# Substitutions in an antibody Fv against a DUF302 domain-containing protein

The antibody covered a surface made mostly of loops on its target, a DUF302 domain-containing protein from Chloroflexota. One part was a helix that carried an arginine and ran into a loop of polar and aromatic residues. Beside it lay a glycine-rich, acidic turn between two strands, and a short stretch near the N-terminus.

Target sequence: MSDSTVELRTLLHLPVESALQQVRAALHAEGFIIVADVDVQALLRQQLATQFYPYWLLGVCDGDLMYRMLEVDPRLGLYLPHTVVVHDTGEGIEVHIQDPGIVLTPAAPPELVAAVEAARARFGRVIAALGAVPT

Starting Fv: VH: EVQLVESGGGLVQPGGSLRLSCAASGYTFSYYLINWVRQAPGKGLEWMGWISTYDGDTIYADSVKGRFTFSLDTSKSTAYLQMNSLRAEDTAVYYCARNRPPIAKYYWGQGTLVTVSS VL: DIQMTQSPSSLSASVGDRVTITCKASQNVYSALAWYQQKPGKAPKALIYSASKLRSGVPYRFSGSGSGTDFTLTISSLQPEDFATYYCQQVFKEVYTFGQGTKVEIK

Predicted complex (target, then binder):
Amino acid sequence: MSDSTVELRTLLHLPVESALQQVRAALHAEGFIIVADVDVQALLRQQLATQFYPYWLLGVCDGDLMYRMLEVDPRLGLYLPHTVVVHDTGEGIEVHIQDPGIVLTPAAPPELVAAVEAARARFGRVIAALGAVPT
Amino acid sequence: EVQLVESGGGLVQPGGSLRLSCAASGYTFSYYLINWVRQAPGKGLEWMGWISTYDGDTIYADSVKGRFTFSLDTSKSTAYLQMNSLRAEDTAVYYCARNRPPIAKYYWGQGTLVTVSS
Amino acid sequence: DIQMTQSPSSLSASVGDRVTITCKASQNVYSALAWYQQKPGKAPKALIYSASKLRSGVPYRFSGSGSGTDFTLTISSLQPEDFATYYCQQVFKEVYTFGQGTKVEIK
Repeated sequence: MSDSTVELRTLLHLPVESALQQVRAALHAEGFIIVADVDVQALLRQQLATQFYPYWLLGVCDGDLMYRMLEVDPRLGLYLPHTVVVHDTGEGIEVHIQDPGIVLTPAAPPELVAAVEAARARFGRVIAALGAVPT
Repeated sequence: EVQLVESGGGLVQPGGSLRLSCAASGYTFSYYLINWVRQAPGKGLEWMGWISTYDGDTIYADSVKGRFTFSLDTSKSTAYLQMNSLRAEDTAVYYCARNRPPIAKYYWGQGTLVTVSS
Repeated sequence: DIQMTQSPSSLSASVGDRVTITCKASQNVYSALAWYQQKPGKAPKALIYSASKLRSGVPYRFSGSGSGTDFTLTISSLQPEDFATYYCQQVFKEVYTFGQGTKVEIK
């Protein structure tokens, strides 16, 4: 049974631009490709002429996980690319990574389960690289 | 606890200039808007605009565009209102207030009086 | 710009009365609306944020309701300290606007 206690969220005490730079670097160090980059604050200003707090959506992919998901069920593309949220909380910049395990059912093939667990571990290392865990 | 304290009000002659300060606590790398709001004697509240503590972006009400400028000194957690070419109709109590969109949760200062008269 | 219209502009009431003040926005402001109380010579005091959420320390006799364009501030049982002017404000559009105010006077 894979470790399901991997932390996928952290809080950074940096300006959002610096936090984004560190998030991109940590994702690339774990071999993820960033395929989408959405500035939600700017989008809401454009669409609704409203102010919102800094909020970024990053779409990331891992080719092996993506292939295994889509060979099982093409509708799993609704969960792709994997989402990383980076947003201002008023107390710091929260980085939160979508748990890839959301796609698993009891009937999931072993190869998909293994790919999901591997991706979850890599995301956990991204989070750990961004923030030291206090002891 | 969020606290805002305005200062720099006083008596100034028409055509003069004055800079108001809004000292705030608790600012570190977080997104907020500092709003300036004024109230002439016997009148309602008039929103003058805001400045973002994040990137210094500003929006000004039409009534003050061109004559008034907002700025920040983040090292002092202080916002400034520079008022130029003052007129008698600028006589008011000037408030600063902070909010964090999209939440309409304001924290108000106590206000500082500006009197423009000969 | 979004116009905020309060009704009534003034009202007279007695201690213990239920008071209702309305605020109408010219466009949808979702729930990005605040209510303030102001007494003569004092700074505005925030009562309600996000249309219906009570600020800390504000008595429970104050409540806010509504979303979109129609909003209501209610004082369930008016107290002597509640005689004041009340303002609504929208903070949805980047140009913020106040209502014109509602003066609540002793009858």

All structures were computed, as was every judgment that a substitution strengthened, weakened or maintained binding; nothing was measured. Residues are numbered sequentially along each chain, not by an antibody scheme.

## Trial 1: light-chain A32G

Light-chain A32G, in CDR-L1, was predicted to stabilize the complex and was carried forward. Neither alanine nor glycine made steady contact with the target, and light-chain Lys93 stopped packing against target Ala49. Removing a methyl group may have let the loop settle differently, but the contacts did not explain the gain.

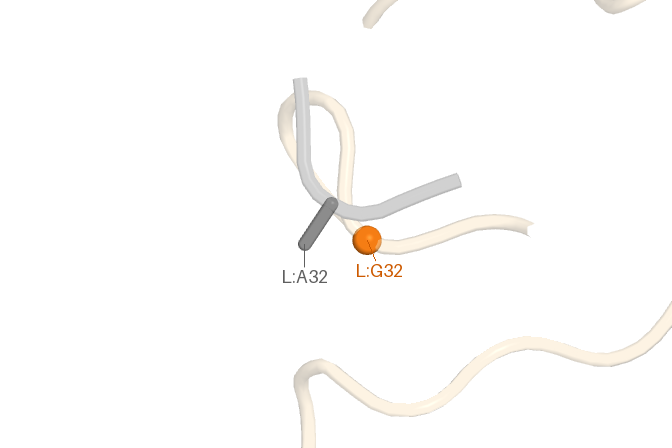
Light-chain A32G, with the old side chain in gray and the new residue in orange; target residues, blue in close-ups, are too distant to appear. Here and below, any dashes link polar atoms that lie close in one sampled model; some don't hold up in repeat predictions, and the text doesn't count them.

## Trial 2: light-chain Y96N

With Y96N in light-chain CDR-L3, the design underperformed the best design so far in silico, so Tyr96 stayed. Neither residue steadily touched the target. Elsewhere, heavy-chain Tyr31 lost a hydrogen bond to the backbone of target Phe52, while heavy-chain Pro101 gained contact with Phe52 and light-chain Lys93 returned to target Ala49. The larger ring may have supported neighboring binding loops.

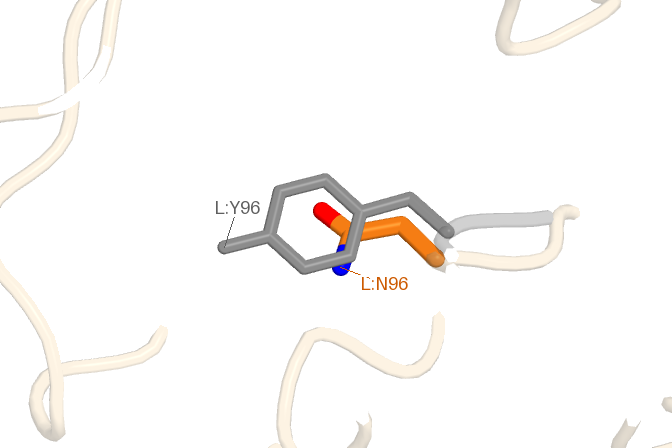
Light-chain Y96N, with no target residue near enough to draw.

## Trial 3: heavy-chain S30Y

Heavy-chain S30Y, in CDR-H1, left predicted stability about the same and was not kept. Serine had rested against target Gly90 and hydrogen-bonded to its backbone. Tyrosine gave up that bond and spread across target Asp88, Gly90, Glu91, Gly92 and Ile93, while heavy-chain Tyr32 gained packing against Gly90. Broader coverage may have roughly offset the lost bond.

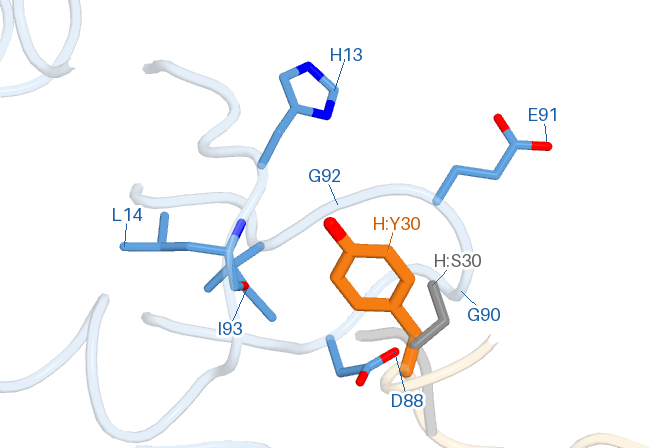
Heavy-chain S30Y beside target Asp88, Gly90, Glu91, Gly92 and Ile93.

## Trial 4: heavy-chain P101V

The CDR-H3 substitution P101V was predicted to destabilize the complex greatly, and heavy-chain Pro101 was retained. Proline had lain against target Gln51. Valine reached both Gln51 and Phe52, but heavy-chain Tyr31 lost its own packing against Phe52; light-chain Lys93 regained target Ala49. Because proline restricts the backbone, its value probably lay in shaping the loop, which an added contact could not replace.

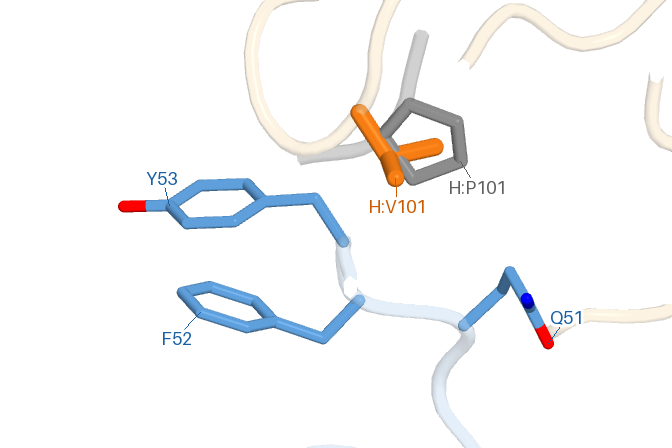
Heavy-chain P101V with target Gln51, Phe52 and Tyr53.

## Trial 5: heavy-chain R100E

Heavy-chain R100E, also in CDR-H3, underperformed by a wide margin in silico and was discarded. Arginine had packed against target Tyr53, Thr89 and Gly90, formed a salt bridge with Asp88 and hydrogen-bonded to that residue's backbone. The glutamate variant could not be placed reliably, so its contacts were unknown. Repulsion between the new carboxylate and target Asp88 was a plausible cause.

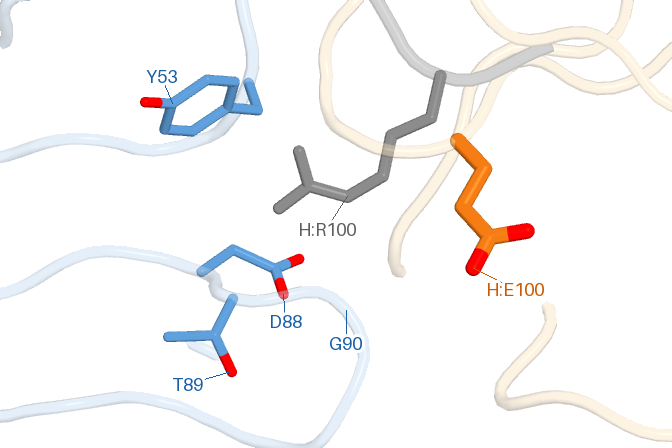
Heavy-chain R100E with target Tyr53, Asp88, Thr89 and Gly90.

## Trial 6: heavy-chain R100L

A large destabilization was predicted for heavy-chain R100L, and it was dropped. Leucine preserved the packing against target Tyr53, Thr89 and Gly90 but made neither polar link to Asp88. Heavy-chain Tyr31 also lost its hold on target Phe52 and Tyr53. New contacts from heavy-chain Ser30, Tyr54 and Pro101, to target Asp88, Glu17 and Tyr53 respectively, did not compensate. Nonpolar bulk alone appeared insufficient beside the aspartate.

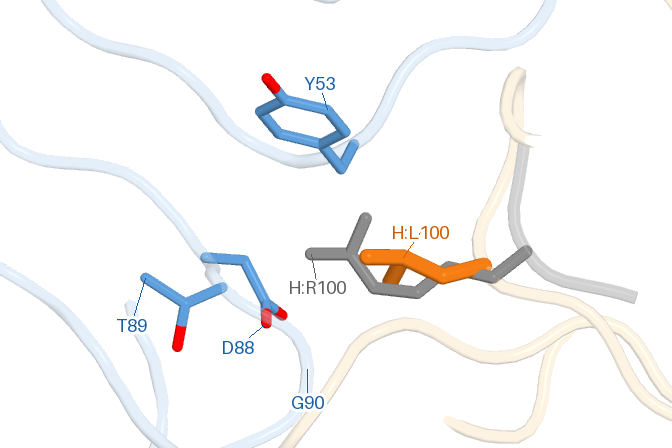
Heavy-chain R100L with target Tyr53, Asp88, Thr89 and Gly90.

## Trial 7: heavy-chain Y54N

Heavy-chain Y54N, in CDR-H2, outperformed the best design so far in silico and was carried forward with light-chain A32G. Tyrosine had leaned on target Val16 and Pro54, whereas asparagine only grazed Pro54. A smaller polar side chain may have been easier to accommodate here, though the reduced contact did not itself explain the improvement.

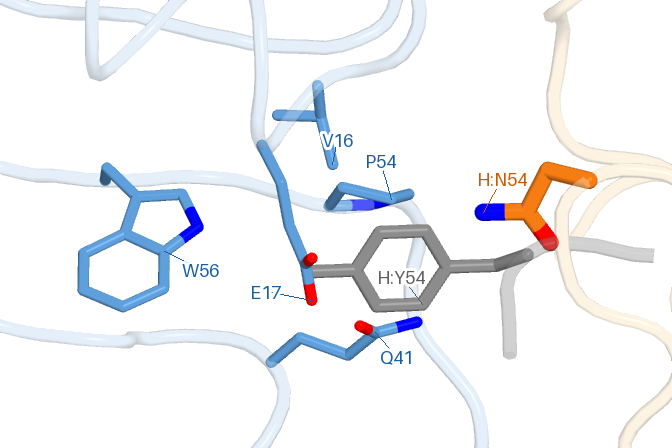
Heavy-chain Y54N with target Val16, Glu17, Gln41, Pro54 and Trp56.

## Trial 8: heavy-chain D57W

D57W, in heavy-chain CDR-H2, was predicted to destabilize the complex and was not adopted. Aspartate had formed a salt bridge with target Arg45, while tryptophan found no lasting partner. Light-chain Glu94 also lost its salt bridge to Arg45 and its hydrogen bond to target Gln51, and heavy-chain Leu33 came away from Gln51. Replacing a small acid with a bulky neutral ring apparently disturbed a network shared by both chains.

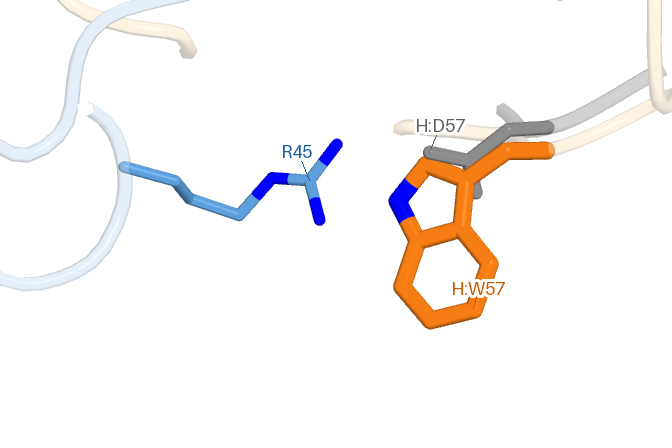
Heavy-chain D57W with target Arg45.

## Trial 9: light-chain S31K

Light-chain S31K, in CDR-L1, performed about as well in silico as the best design so far, which kept its serine. Neither side chain engaged the target steadily, so the added positive charge had no evident partner there.

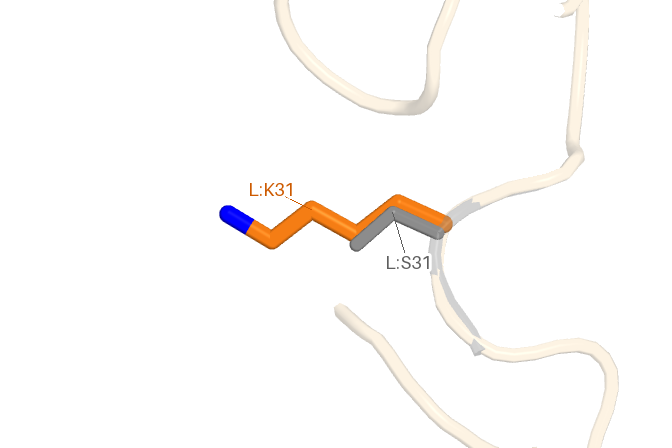
Light-chain S31K, with no target residue close enough to show.

## Trial 10: light-chain A51G

Predicted stability was essentially unchanged by A51G in light-chain CDR-L2, and alanine remained. The position had no persistent target contact before or after, consistent with a methyl group that contributed little to the interface.

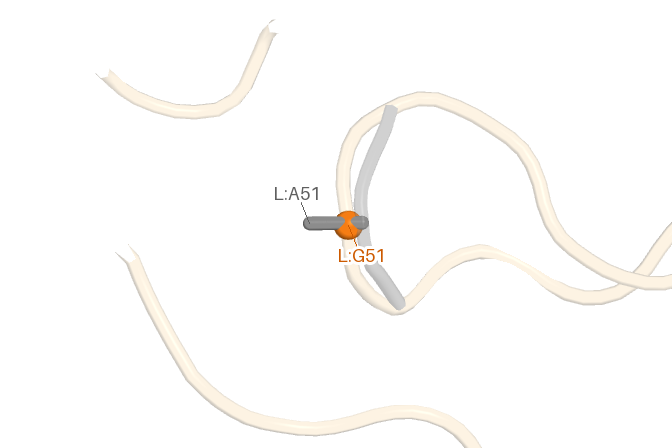
Light-chain A51G, with no target residue within drawing range.

## Trial 11: heavy-chain R100E

Heavy-chain R100E, now on the design carrying Y54N, was again predicted to destabilize the complex severely and was rejected. Glutamate held none of arginine's target contacts. Heavy-chain Tyr31 lost its packing and hydrogen bond with target Phe52, and heavy-chain Tyr32 lost its bond to the backbone of target Gly90. The effect of reversing the charge thus seemed to spread into CDR-H1.

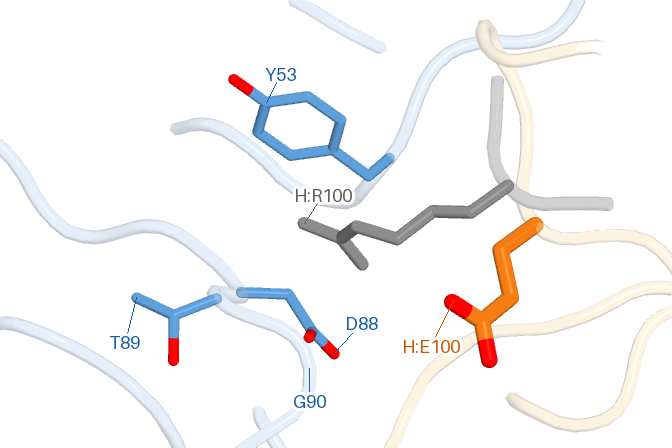
Heavy-chain R100E shown with target Tyr53, Asp88, Thr89 and Gly90.

## Trial 12: heavy-chain R100Y

The heavy-chain R100Y variant greatly underperformed in silico and was set aside. Tyrosine packed against target Tyr53, Asp88 and Gly90, and hydrogen-bonded to the Asp88 side chain and the backbones of Asp88 and Gly90. Heavy-chain Pro101 gained a backbone contact with target Tyr53, while light-chain Glu94 lost its bond to target Gln51. The salt bridge was gone, suggesting that neutral hydrogen bonds could not stand in for charge pairing.

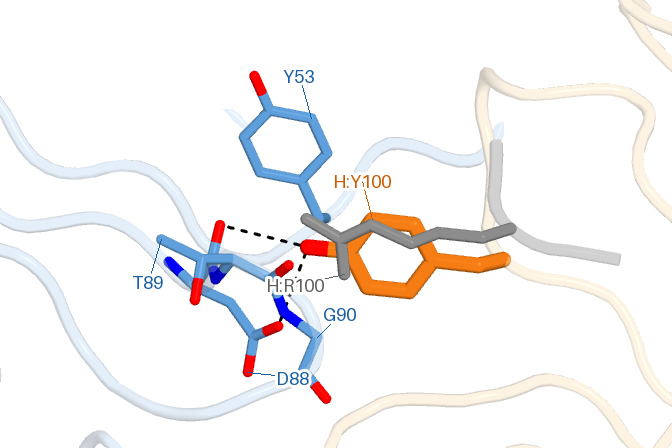
Heavy-chain R100Y with target Tyr53, Asp88, Thr89 and Gly90.

## Trial 13: heavy-chain R100S

Heavy-chain R100S was predicted to destabilize the complex strongly, so arginine stayed. Serine made no steady target contact, probably being too short to span the gap. As with glutamate, heavy-chain Tyr31 let go of target Phe52 and heavy-chain Tyr32 lost its bond to target Gly90. Those losses therefore did not require a negative charge at this position.

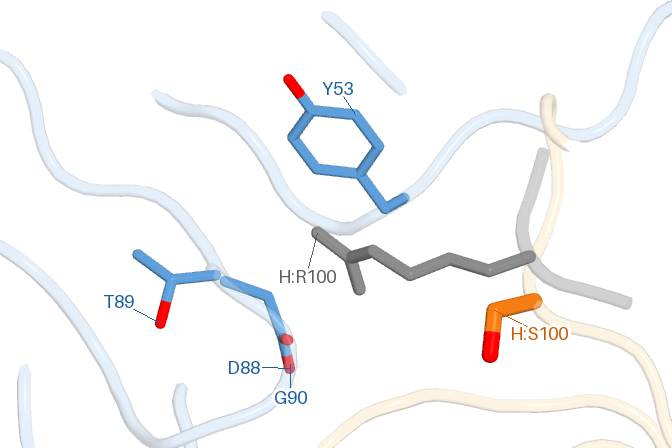
Heavy-chain R100S with target Tyr53, Asp88, Thr89 and Gly90.

## Trial 14: heavy-chain Y31V

With Y31V in heavy-chain CDR-H1, the design underperformed substantially in silico and was discarded. Tyrosine had packed against target Phe52, Tyr53, Pro54 and Asp88, and hydrogen-bonded to Gln51 and the Phe52 backbone. Valine kept only the Pro54 contact and the bond from its own backbone to Asp88. Heavy-chain Ser30 gained bonds to target Asp88 and Gly92, and heavy-chain Pro101 reached Phe52, but light-chain Glu94 lost its bond to Gln51. The site appeared to need tyrosine's reach, flat ring and polar tip.

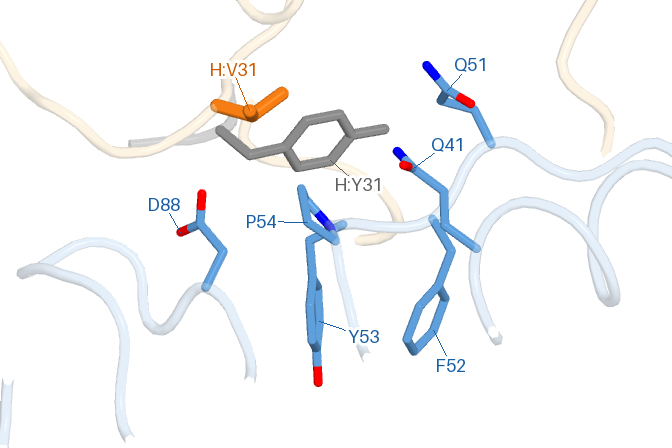
Heavy-chain Y31V with target Gln51, Phe52, Tyr53, Pro54 and Asp88.

## Trial 15: heavy-chain R100H

For heavy-chain R100H, the prediction was a much less stable complex, and the substitution was not kept. Histidine preserved the packing against target Tyr53, Thr89 and Gly90 and hydrogen-bonded to Asp88 and Gly90, but formed no salt bridge. Heavy-chain Tyr31 lost its contacts with target Phe52, and light-chain Glu94 its bond to target Gln51. Shorter than arginine and mostly uncharged at neutral pH, histidine was probably a poor counterpart for the aspartate.

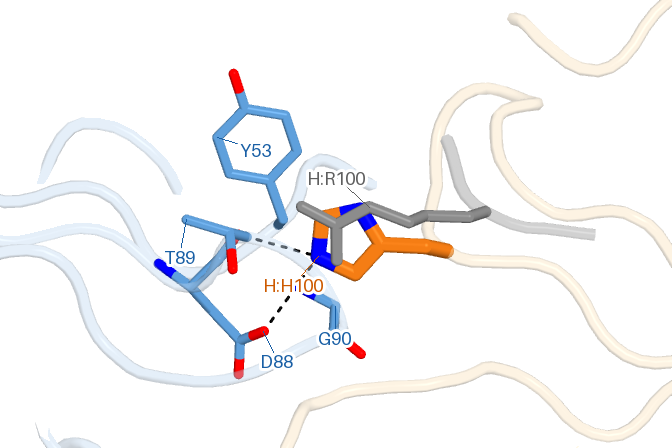
Heavy-chain R100H with target Tyr53, Asp88, Thr89 and Gly90.

## Trial 16: heavy-chain S30Y

Heavy-chain S30Y, now on the design carrying Y54N, outperformed the best design so far in silico and was carried forward. Tyrosine again exchanged serine's hydrogen bond to target Gly90 for packing across Asp88, Gly90, Glu91, Gly92 and Ile93. A glycine-rich turn exposes backbone on which a ring can lie, which may have helped. The background differed from trial 3 only by heavy-chain Y54N, so the benefit may have depended on it, but tyrosine's unchanged contacts did not explain the different outcome.

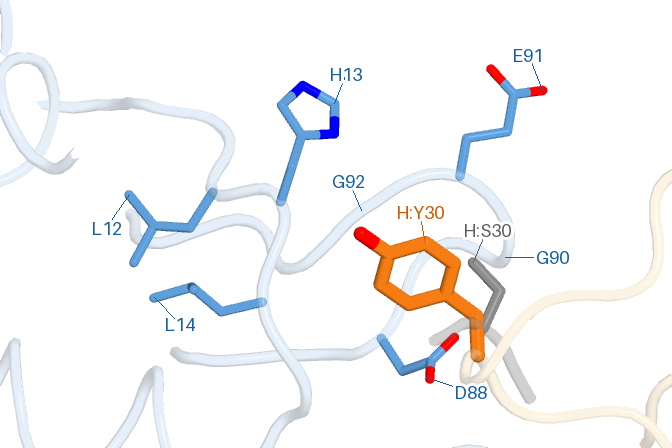
Heavy-chain S30Y with target Leu14, Asp88, Gly90, Glu91 and Gly92.

## Trial 17: heavy-chain R100M

Heavy-chain R100M was predicted to destabilize the complex greatly and was rejected. In this background, arginine had packed against target Tyr53 and Thr89. Methionine touched both, and Gly90 as well, but lacked the salt bridge and hydrogen bond to Asp88. A long, flexible side chain apparently did not suffice without the charged end.

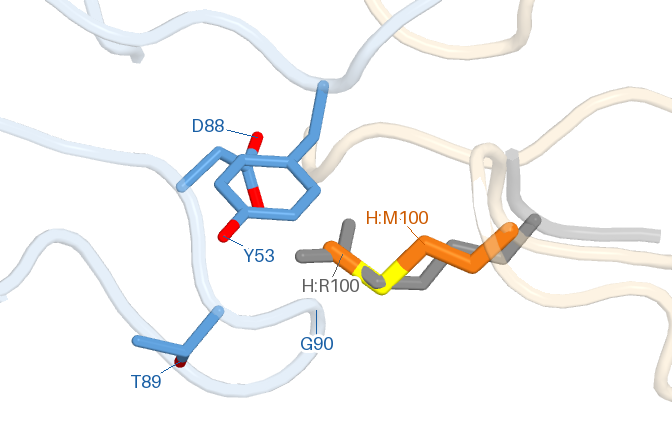
Heavy-chain R100M with target Tyr53, Asp88, Thr89 and Gly90.

## Light-chain A32G with heavy-chain Y54N and S30Y

The best design overall combined light-chain A32G with heavy-chain Y54N and S30Y. It far outperformed the starting Fv in silico, and its interface was predicted with confidence.

Final Fv: VH: EVQLVESGGGLVQPGGSLRLSCAASGYTFYYYLINWVRQAPGKGLEWMGWISTNDGDTIYADSVKGRFTFSLDTSKSTAYLQMNSLRAEDTAVYYCARNRPPIAKYYWGQGTLVTVSS VL: DIQMTQSPSSLSASVGDRVTITCKASQNVYSGLAWYQQKPGKAPKALIYSASKLRSGVPYRFSGSGSGTDFTLTISSLQPEDFATYYCQQVFKEVYTFGQGTKVEIK

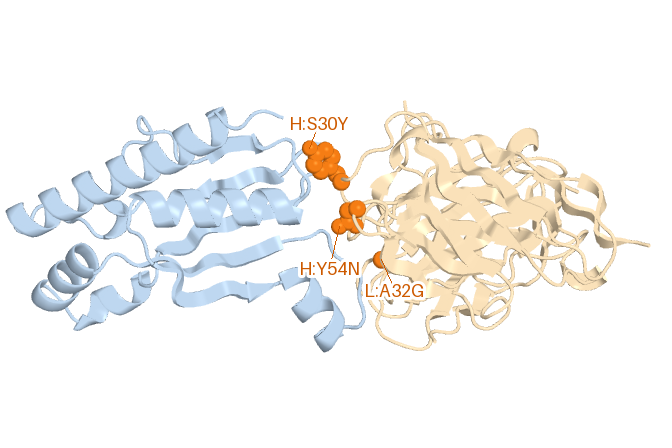
The whole final complex, with the target in pale blue, the binder in pale orange and the side chains that differ from the start as orange spheres.

## What this target wants from a binder

The predictions favored arginine at heavy-chain position 100, paired with target Asp88. Every replacement tried lost that salt bridge and fared far worse, even when packing or hydrogen bonds survived. They also strongly favored heavy-chain Tyr31 against the target loop from Gln51 to Pro54, and heavy-chain Pro101, although each was compared only with valine. Target Arg45 was met by two acids, heavy-chain Asp57 and light-chain Glu94, the latter never varied.

Around this core, the predictions favored a small polar asparagine at heavy-chain position 54 and, in its presence, tyrosine at heavy-chain position 30 across the target's glycine-rich turn. Light-chain Gly32 and Tyr96 were preferred despite making no steady target contact. The changes to avoid, by these predictions, were neutralizing or reversing the charge facing target Asp88, putting a bulky neutral ring opposite target Arg45, shrinking heavy-chain Tyr31 or light-chain Tyr96, and giving up heavy-chain Pro101 for extra contact.